# Fitting a nanobody to the copper chaperone PCu(A)C

This site on PCu(A)C, a copper chaperone from unclassified Ignavibacteria, mixes methionines and aromatic rings with basic side chains and exposed backbone. A binder has to cover the greasy parts without stranding polar groups away from water. All structures and outcomes here are computed predictions, and none has been tested experimentally.

Target sequence: MFYFLSILFFFFQTNGKISVENQWIRNAGKGMNTAFFAEVKNNSSKTDTLYKVASPLARLVQVHETFEENGMMGMREAGKLEIKHDETLQLKPRSFHVMLIGLKKDLKEGQIGEVTLFFKHAGAIKVKAKVKNMIR

Starting nanobody: QVQLVESGGGLVQPGGSLRLSCAASGRDFSNYFINWVRQPPGKGLEWVSGIIIILDITTYADSVEGRFTIIRDNDKKMVYLQMTSLKTEDTAVYYCARTDILSSEFDYEGQGTQVTVSS

A model of the two together, with the target as the first chain:
């Protein structure tokens, strides 16, 4: 039994230039779609670019922008995302996020999923994220 | 606030075909994550197929892949489920439902359409 739930759900992944914090994946069933969320900080002295994402969890993995209009959710592929020095890119609901399309297995609350973020300068960063039920 | 209404169910023999319809009303149809879900007799909801309309990306449950095809008609605000090679285990009430990236729960308002596959 873990006594520090906030600590247990918090994984730091870094390669000295990029740090990824507060990452999580919403639970979903096999074949369905879900998303990976995180905070991505550029600790280096120059602008970097998140240009690719990958994961063994899904058939297609892309960076998307999610927006809300008239109480309805929409989304579109975001392409490349620049992160200036000392800037934090927020991958969060109703903003940018990593879409996991066509899950290869059920993702149940409490499980750990793996996502790789590819940066122009920092290279590939493999992160582990806790699967959560966003509603509670 | 989209309304999704499904129709087109019926009685068919094993190996037969059927096309279900999902009508969306009054909203920006292209922004939706539309799913077909089914409830077999005495069982809970089972996800069947989905489409991310704006991306034209379809996904299928293993049990129906190769037999079912989800089709969209943006002009008519319709999503169809073309079912072929039907099996008795496909017998269920079928619902057309929304999902989004914040919830894994299916959002459906219709009463469903009954598909019965029986000799």
């Amino acid at each position: 039994m873990f006594y520090f739930l906030s600590i247990l759900f918090f994984f730091f992944q870094t390669n000295g230039k990029i740090s990824v914090e507060n990452q999580w994946i919403r639970n979903a069933g096999k074949g369905m779609n879900t998303a990976f969320f995180a905070e991505v900080k550029n600790n280096s002295s120059k602008t970097d670019t998140l240009y690719k994402v990958a994961s063994p969890l899904a058939r297609l993995v892309q960076v998307h922008e999610t927006f809300e209009e008239n109480g309805m959710m929409g989304m579109r592929e975001a392409g490349k995302l620049e992160i200036k020095h000392d800037e934090t890119l927020q991958l969060k609901p109703r903003s940018f996020h990593v879409m996991l399309i066509g899950l290869k297995k059920d993702l149940k609350e409490g499980q750990i999923g793996e996502v790789t973020l590819f940066f122009k300068h920092a290279g590939a960063i493999k992160v582990k994220a806790k699967v959560k039920n966003m509603i509670r | 606030q989209v309304q999704l209404v499904e129709s087109g169910g019926g009685l068919v023999q094993p190996g037969g075909s059927l096309r279900l319809s999902c009508a969306a009303s009054g909203r920006d149809f292209s922004n939706y994550f539309i799913n077909w879900v089914r409830q077999p007799p005495g069982k809970g909801l089972e996800w069947v197929s989905g489409i991310i309309i704006i991306l034209d990306i379809t996904t299928y449950a293993d049990s129906v892949e190769g037999r079912f095809t989800i089709i969209r008609d943006n002009d008519k605000k319709m999503v169809y489920l073309q079912m072929t090679s039907l099996k008795t285990e496909d017998t269920a009430v079928y619902y057309c439902a929304r999902t989004d990236i914040l919830s894994s729960e299916f959002d459906y308002e219709g009463q469903g359409t009954q598909v019965t596959v029986s000799s």

Numbering is sequential along each chain and follows no antibody scheme. Each variant is built on the incumbent, the best design so far.

## T99Y

My read on this substitution is a large loss in predicted affinity. Binder T99 has no steady target contact, and with tyrosine there the nanobody cannot be placed reliably. The ring may be too bulky for the base of this loop.

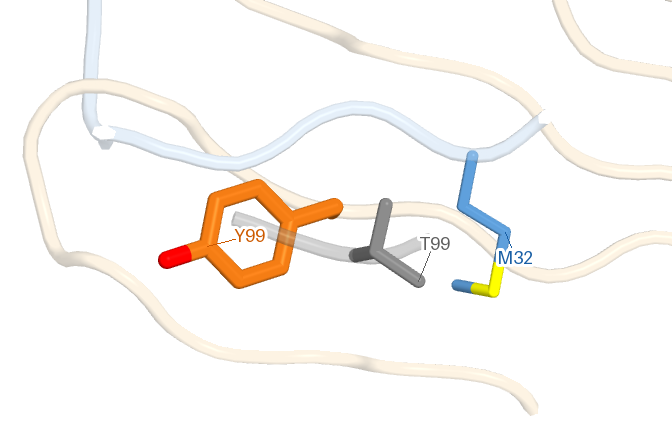
T99Y overlaid on the earlier pose near target M32, with the old side chain gray, the new one orange and the target blue. In every panel, a dashed line is a polar contact in that particular model; a bond that most other predictions lack is treated as absent in the text.

## N31F, S104V and F106L

This variant is predicted to grip the target far more firmly than the incumbent. Where binder N31 meets only target G74, F31 spreads across T66, M73, G74 and M75. Binder V104 rests against target R26, which serine only grazed, and L106 keeps the contact with target M32.

Binder I54, L55 and I101 also gain packing, though S103 loses its backbone hydrogen bond to target R26. Added nonpolar burial plausibly explains the gain, but no single substitution can be credited. All three carry forward.

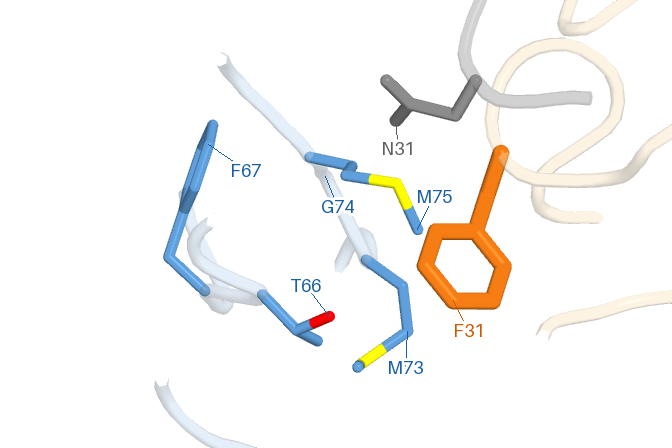
N31F with target T66, F67, M73, G74 and M75.

## S30R

With S30R applied, modelled binding is sharply reduced. Arginine forms a salt bridge to target E69 where serine had no steady partner. However, binder F31 trades target M73 for F67, E69 and M72, and binder I52 and I54 lose packing. The bridge may pull the loop out of position.

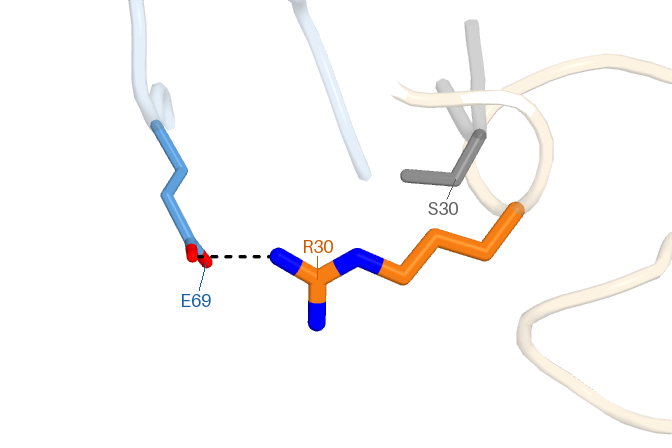
S30R with target E69.

## T58S

I read T58S as a gain in predicted affinity. Neither side chain touches the target steadily, but binder E105 acquires a salt bridge to target R26. The contacts do not explain this indirect effect. S58 joins the incumbent.

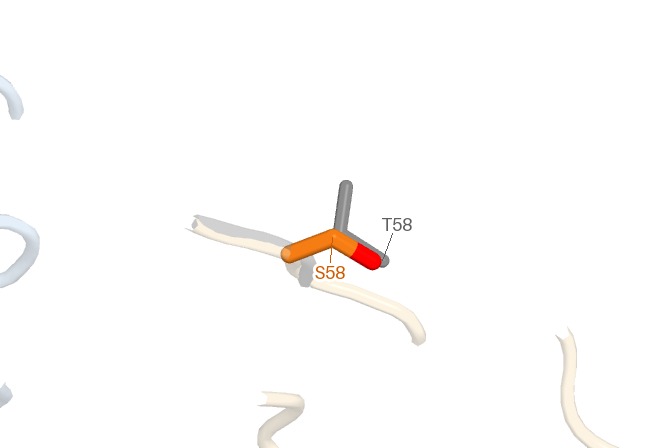
T58S, with no target residue close enough to draw.

## F33T

F33T yields a binder expected to hold much less firmly. The phenylalanine lies against target N33, M75 and M99, whereas threonine only brushes N33. Binder I101 also leaves target A35 and F37, suggesting that the ring both covers the methionines and supports nearby packing.

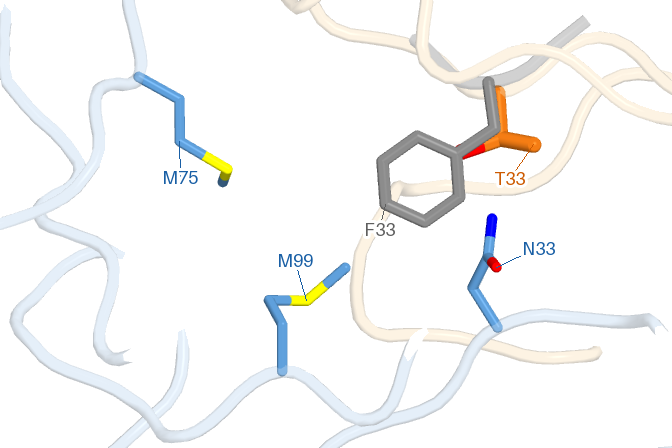
F33T with target N33, M75 and M99.

## I52M

With I52M, predicted binding is reduced. Methionine keeps target I101 but exchanges N33 for H64, and binder E105 loses its salt bridge. The shorter, branched isoleucine probably fits this space better.

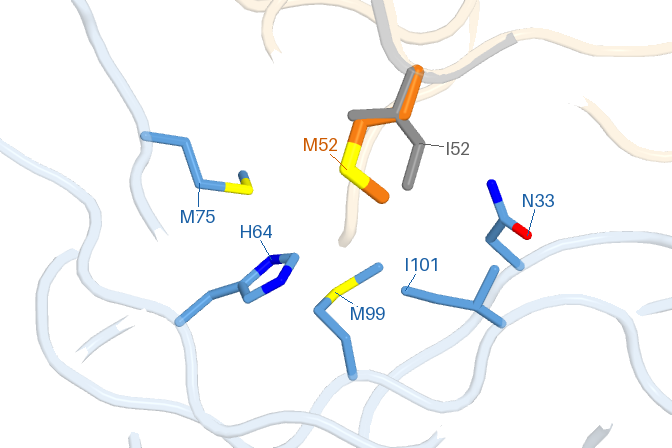
I52M with target N33, H64, M75, M99 and I101.

## D28T

My read here is a steep loss in computed affinity. Binder D28 sits against target M73 and hydrogen-bonds to its backbone, while threonine only leans on M72. Binder F31, F33 and I54 all shed contacts, as though an anchor has slipped.

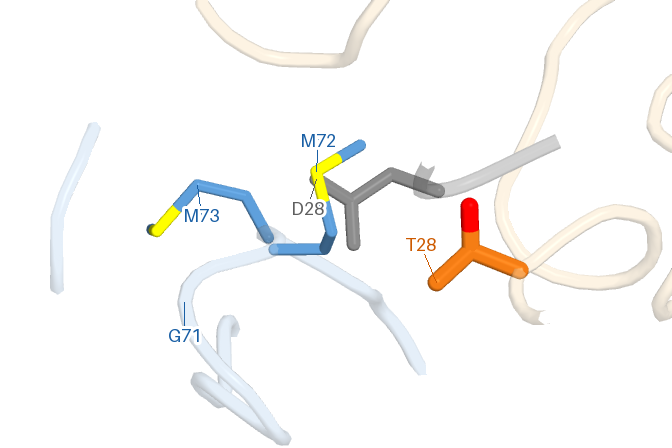
D28T with target G71, M72 and M73.

## L102T

This variant has a weaker predicted grip than the incumbent. Threonine keeps the backbone hydrogen bond to target R26 and the contact with P93, but gives up F37 while reaching R136. Binder E105 loses its bridge too. Leucine's longer hydrocarbon chain seems better suited to the aromatic ring.

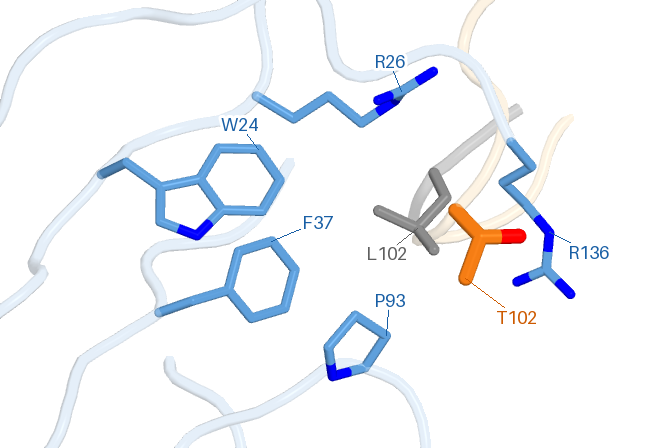
L102T with target R26, F37, P93 and R136.

## L55Y, I57R and L106N

With these substitutions, expected binding falls sharply, and no dependable pose emerges. In the incumbent, L55 skims target H64, M75 and R76, I57 meets target I101, and L106 meets target M32. Placing polar groups against those last two greasy residues may be costly, but the effects cannot be separated.

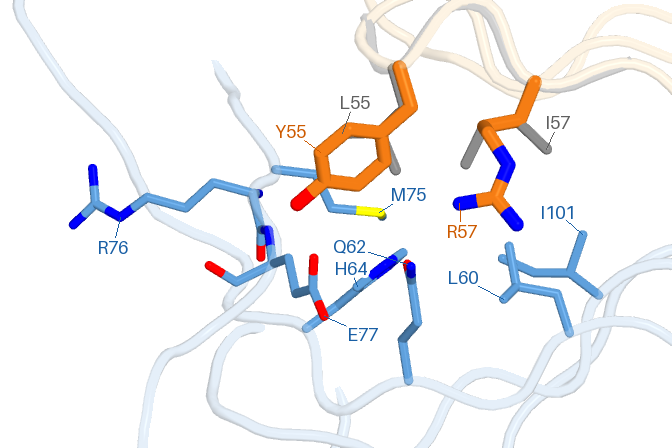
L55Y and I57R overlaid on the earlier pose near target H64, M75, R76 and I101.

## I54L, I57Y and E105G

I read this set as a large predicted loss. It alters binder I54 against target G74 and M75, enlarges binder I57 against target I101, and removes the carboxylate that pairs with target R26. The new pose is too uncertain to show which change matters.

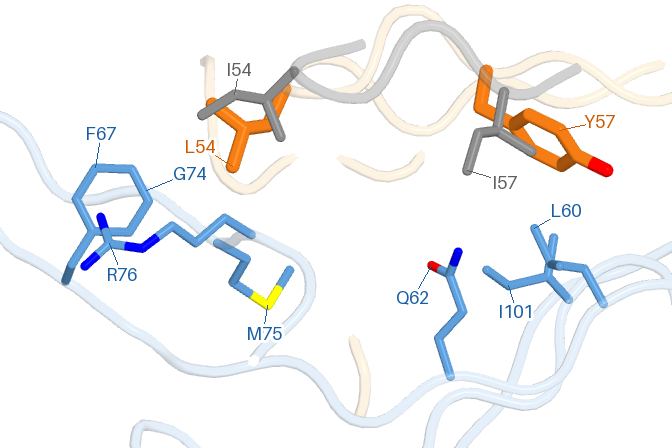
I54L and I57Y with target L60, G74, M75 and I101.

## D28G, F31Y and L102F

The resulting binder is modelled to grip far less firmly. G28 loses the hydrogen bond to target M73, while Y31 gains one to target E69 but leaves T66. Binder F102 meets target P93 and R94, giving up F37 and the backbone bond to R26. The new contacts apparently cannot replace the old.

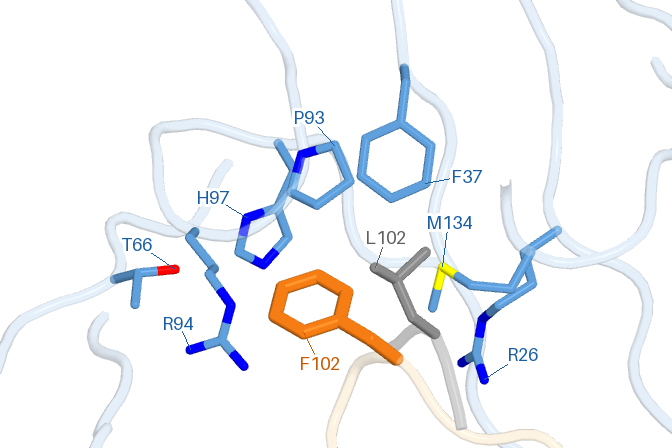
L102F with target R26, F37, P93 and R94.

## F31D, I34T and I52V

With this trio applied, computed binding is greatly reduced, and the binder has no trustworthy placement. Aspartate puts charge where F31 covered target T66, M73 and G74, and valine shortens the side chain facing target N33 and I101. Binder I34 has no steady target contact, so its replacement may act through the fold.

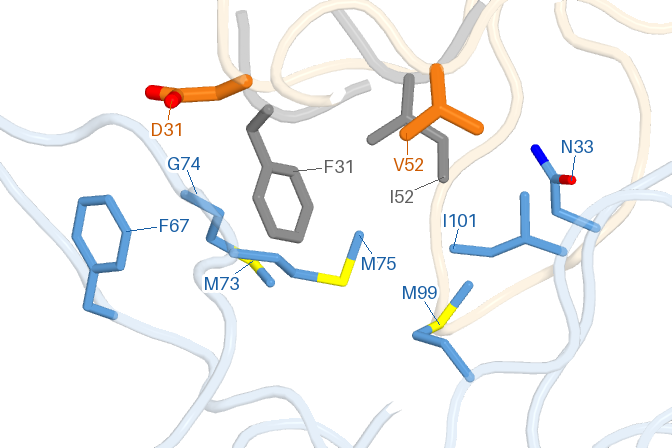
F31D and I52V with target N33, M73, G74 and I101.

## V104H

My read on V104H is a large drop in predicted affinity. Valine nestles against target R26, whereas histidine only skims R26, N27, A28 and M32. Binder L102 also loses target F37. The larger, more polar ring may unsettle the loop.

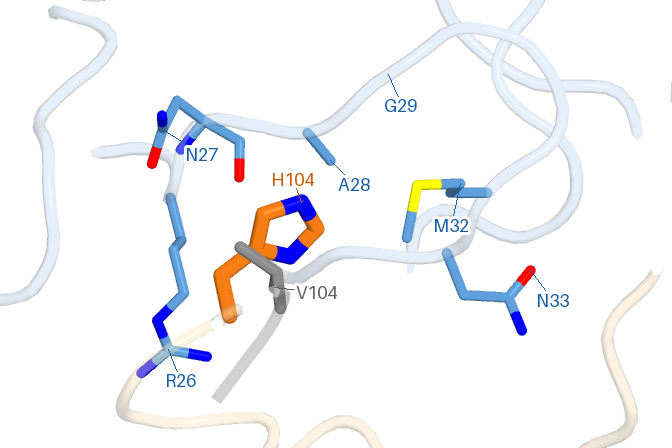
V104H with target R26, N27, A28 and M32.

## R27F, D28R and F31L

This combination yields a much looser predicted grip. Binder F27 loses the hydrogen bond to target G71's backbone, which R28 takes up while abandoning target M73. Binder L31 no longer reaches target T66. Binder I101 also leaves target A35, F37 and H97, suggesting that the disturbance spreads across the interface.

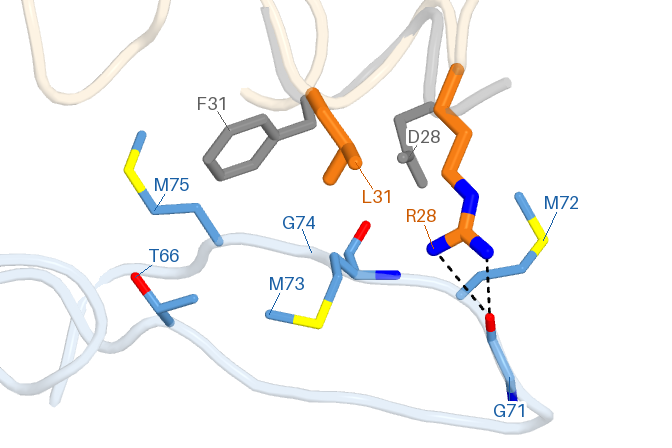
F31L and D28R with target T66, G71, M73 and G74.

## D28G, I54Y and L102E

With these changes, modelled binding is reduced. G28 again loses target M73. Binder Y54 gives up target G74 but keeps M75, reaches R76 and hydrogen-bonds to H64. Binder E102 trades target R26 and F37 for a salt bridge to R94. These additions may explain why the loss is milder than in the earlier D28G variant.

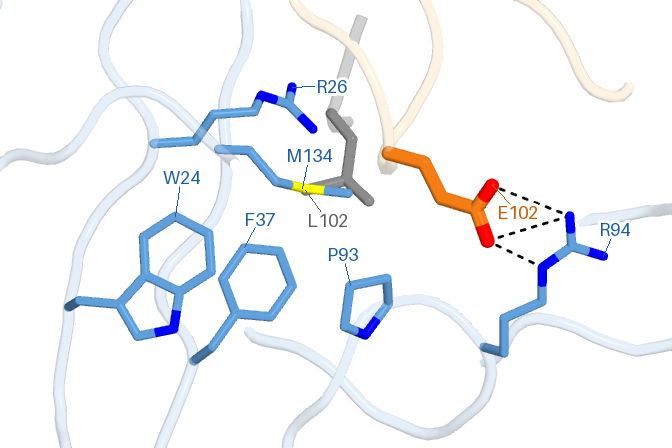
L102E with target R26, F37, P93 and R94.

## R27F, D28L and T59R

I read this variant as a severe loss in expected affinity. The original side chains hydrogen-bond to the target backbone at G71, M73 and G31, respectively. Losing those bonds is a plausible cause, though the pose is too uncertain to confirm it.

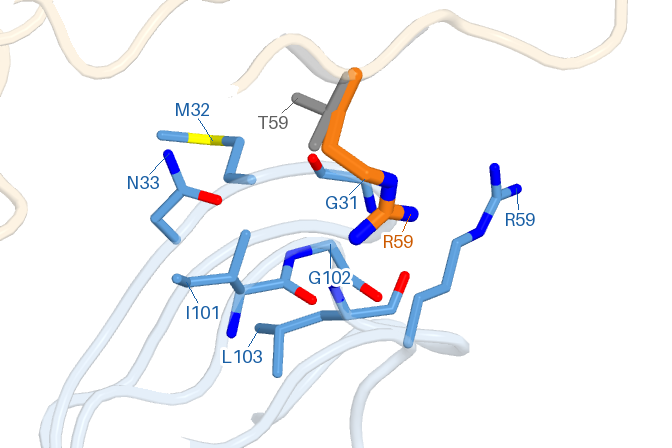
T59R overlaid on the earlier pose near target G31, M32, R59 and G102.

## D28F

D28F yields a binder predicted to hold far less firmly. The ring touches target G71, M72 and M73 but cannot make aspartate's hydrogen bond, and binder F33, I54 and L102 lose packing. Extra nonpolar contact seems a poor substitute for that directional bond.

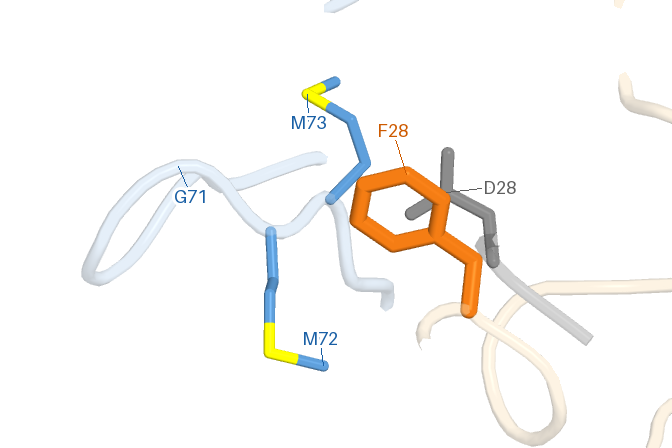
D28F with target G71, M72 and M73.

## What the target asks of a binder

The best design combines N31F, T58S, S104V and F106L. Its interface is modelled with confidence, and its predicted binding is far better than that of the starting nanobody.

Final sequence: QVQLVESGGGLVQPGGSLRLSCAASGRDFSFYFINWVRQPPGKGLEWVSGIIIILDISTYADSVEGRFTIIRDNDKKMVYLQMTSLKTEDTAVYYCARTDILSVELDYEGQGTQVTVSS

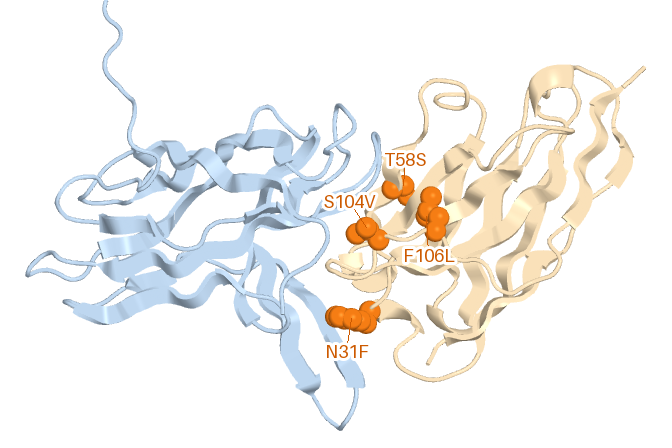
The final complex, with the target pale blue, the binder pale orange and side chains that differ from the start as orange spheres.

The predictions favor a closely fitted hydrophobic center. Binder F31 covers target T66, M73 and G74, and binder F33 covers target M75 and M99. Branched aliphatic side chains fill out the surface: I52 and I57 on target I101, I54 on target M75, V104 on target R26 and L106 on target M32. Binder I101 lies against target A35, F37, H97 and M99, with L102 beside it on target F37 and P93.

Around that center, the favored design hydrogen-bonds to the target backbone through R27, D28 and T59, and every variant replacing D28 fares worse. Binder D62, E65 and E105 supply acids for the target's basic K30, R59 and R26, although no variant tests these alone.

The predictions discourage shrinking F33, adding bulky rings at binder positions 99 or 104, and making position 102 polar. They also disfavor new salt bridges that come at the expense of established packing and backbone hydrogen bonds.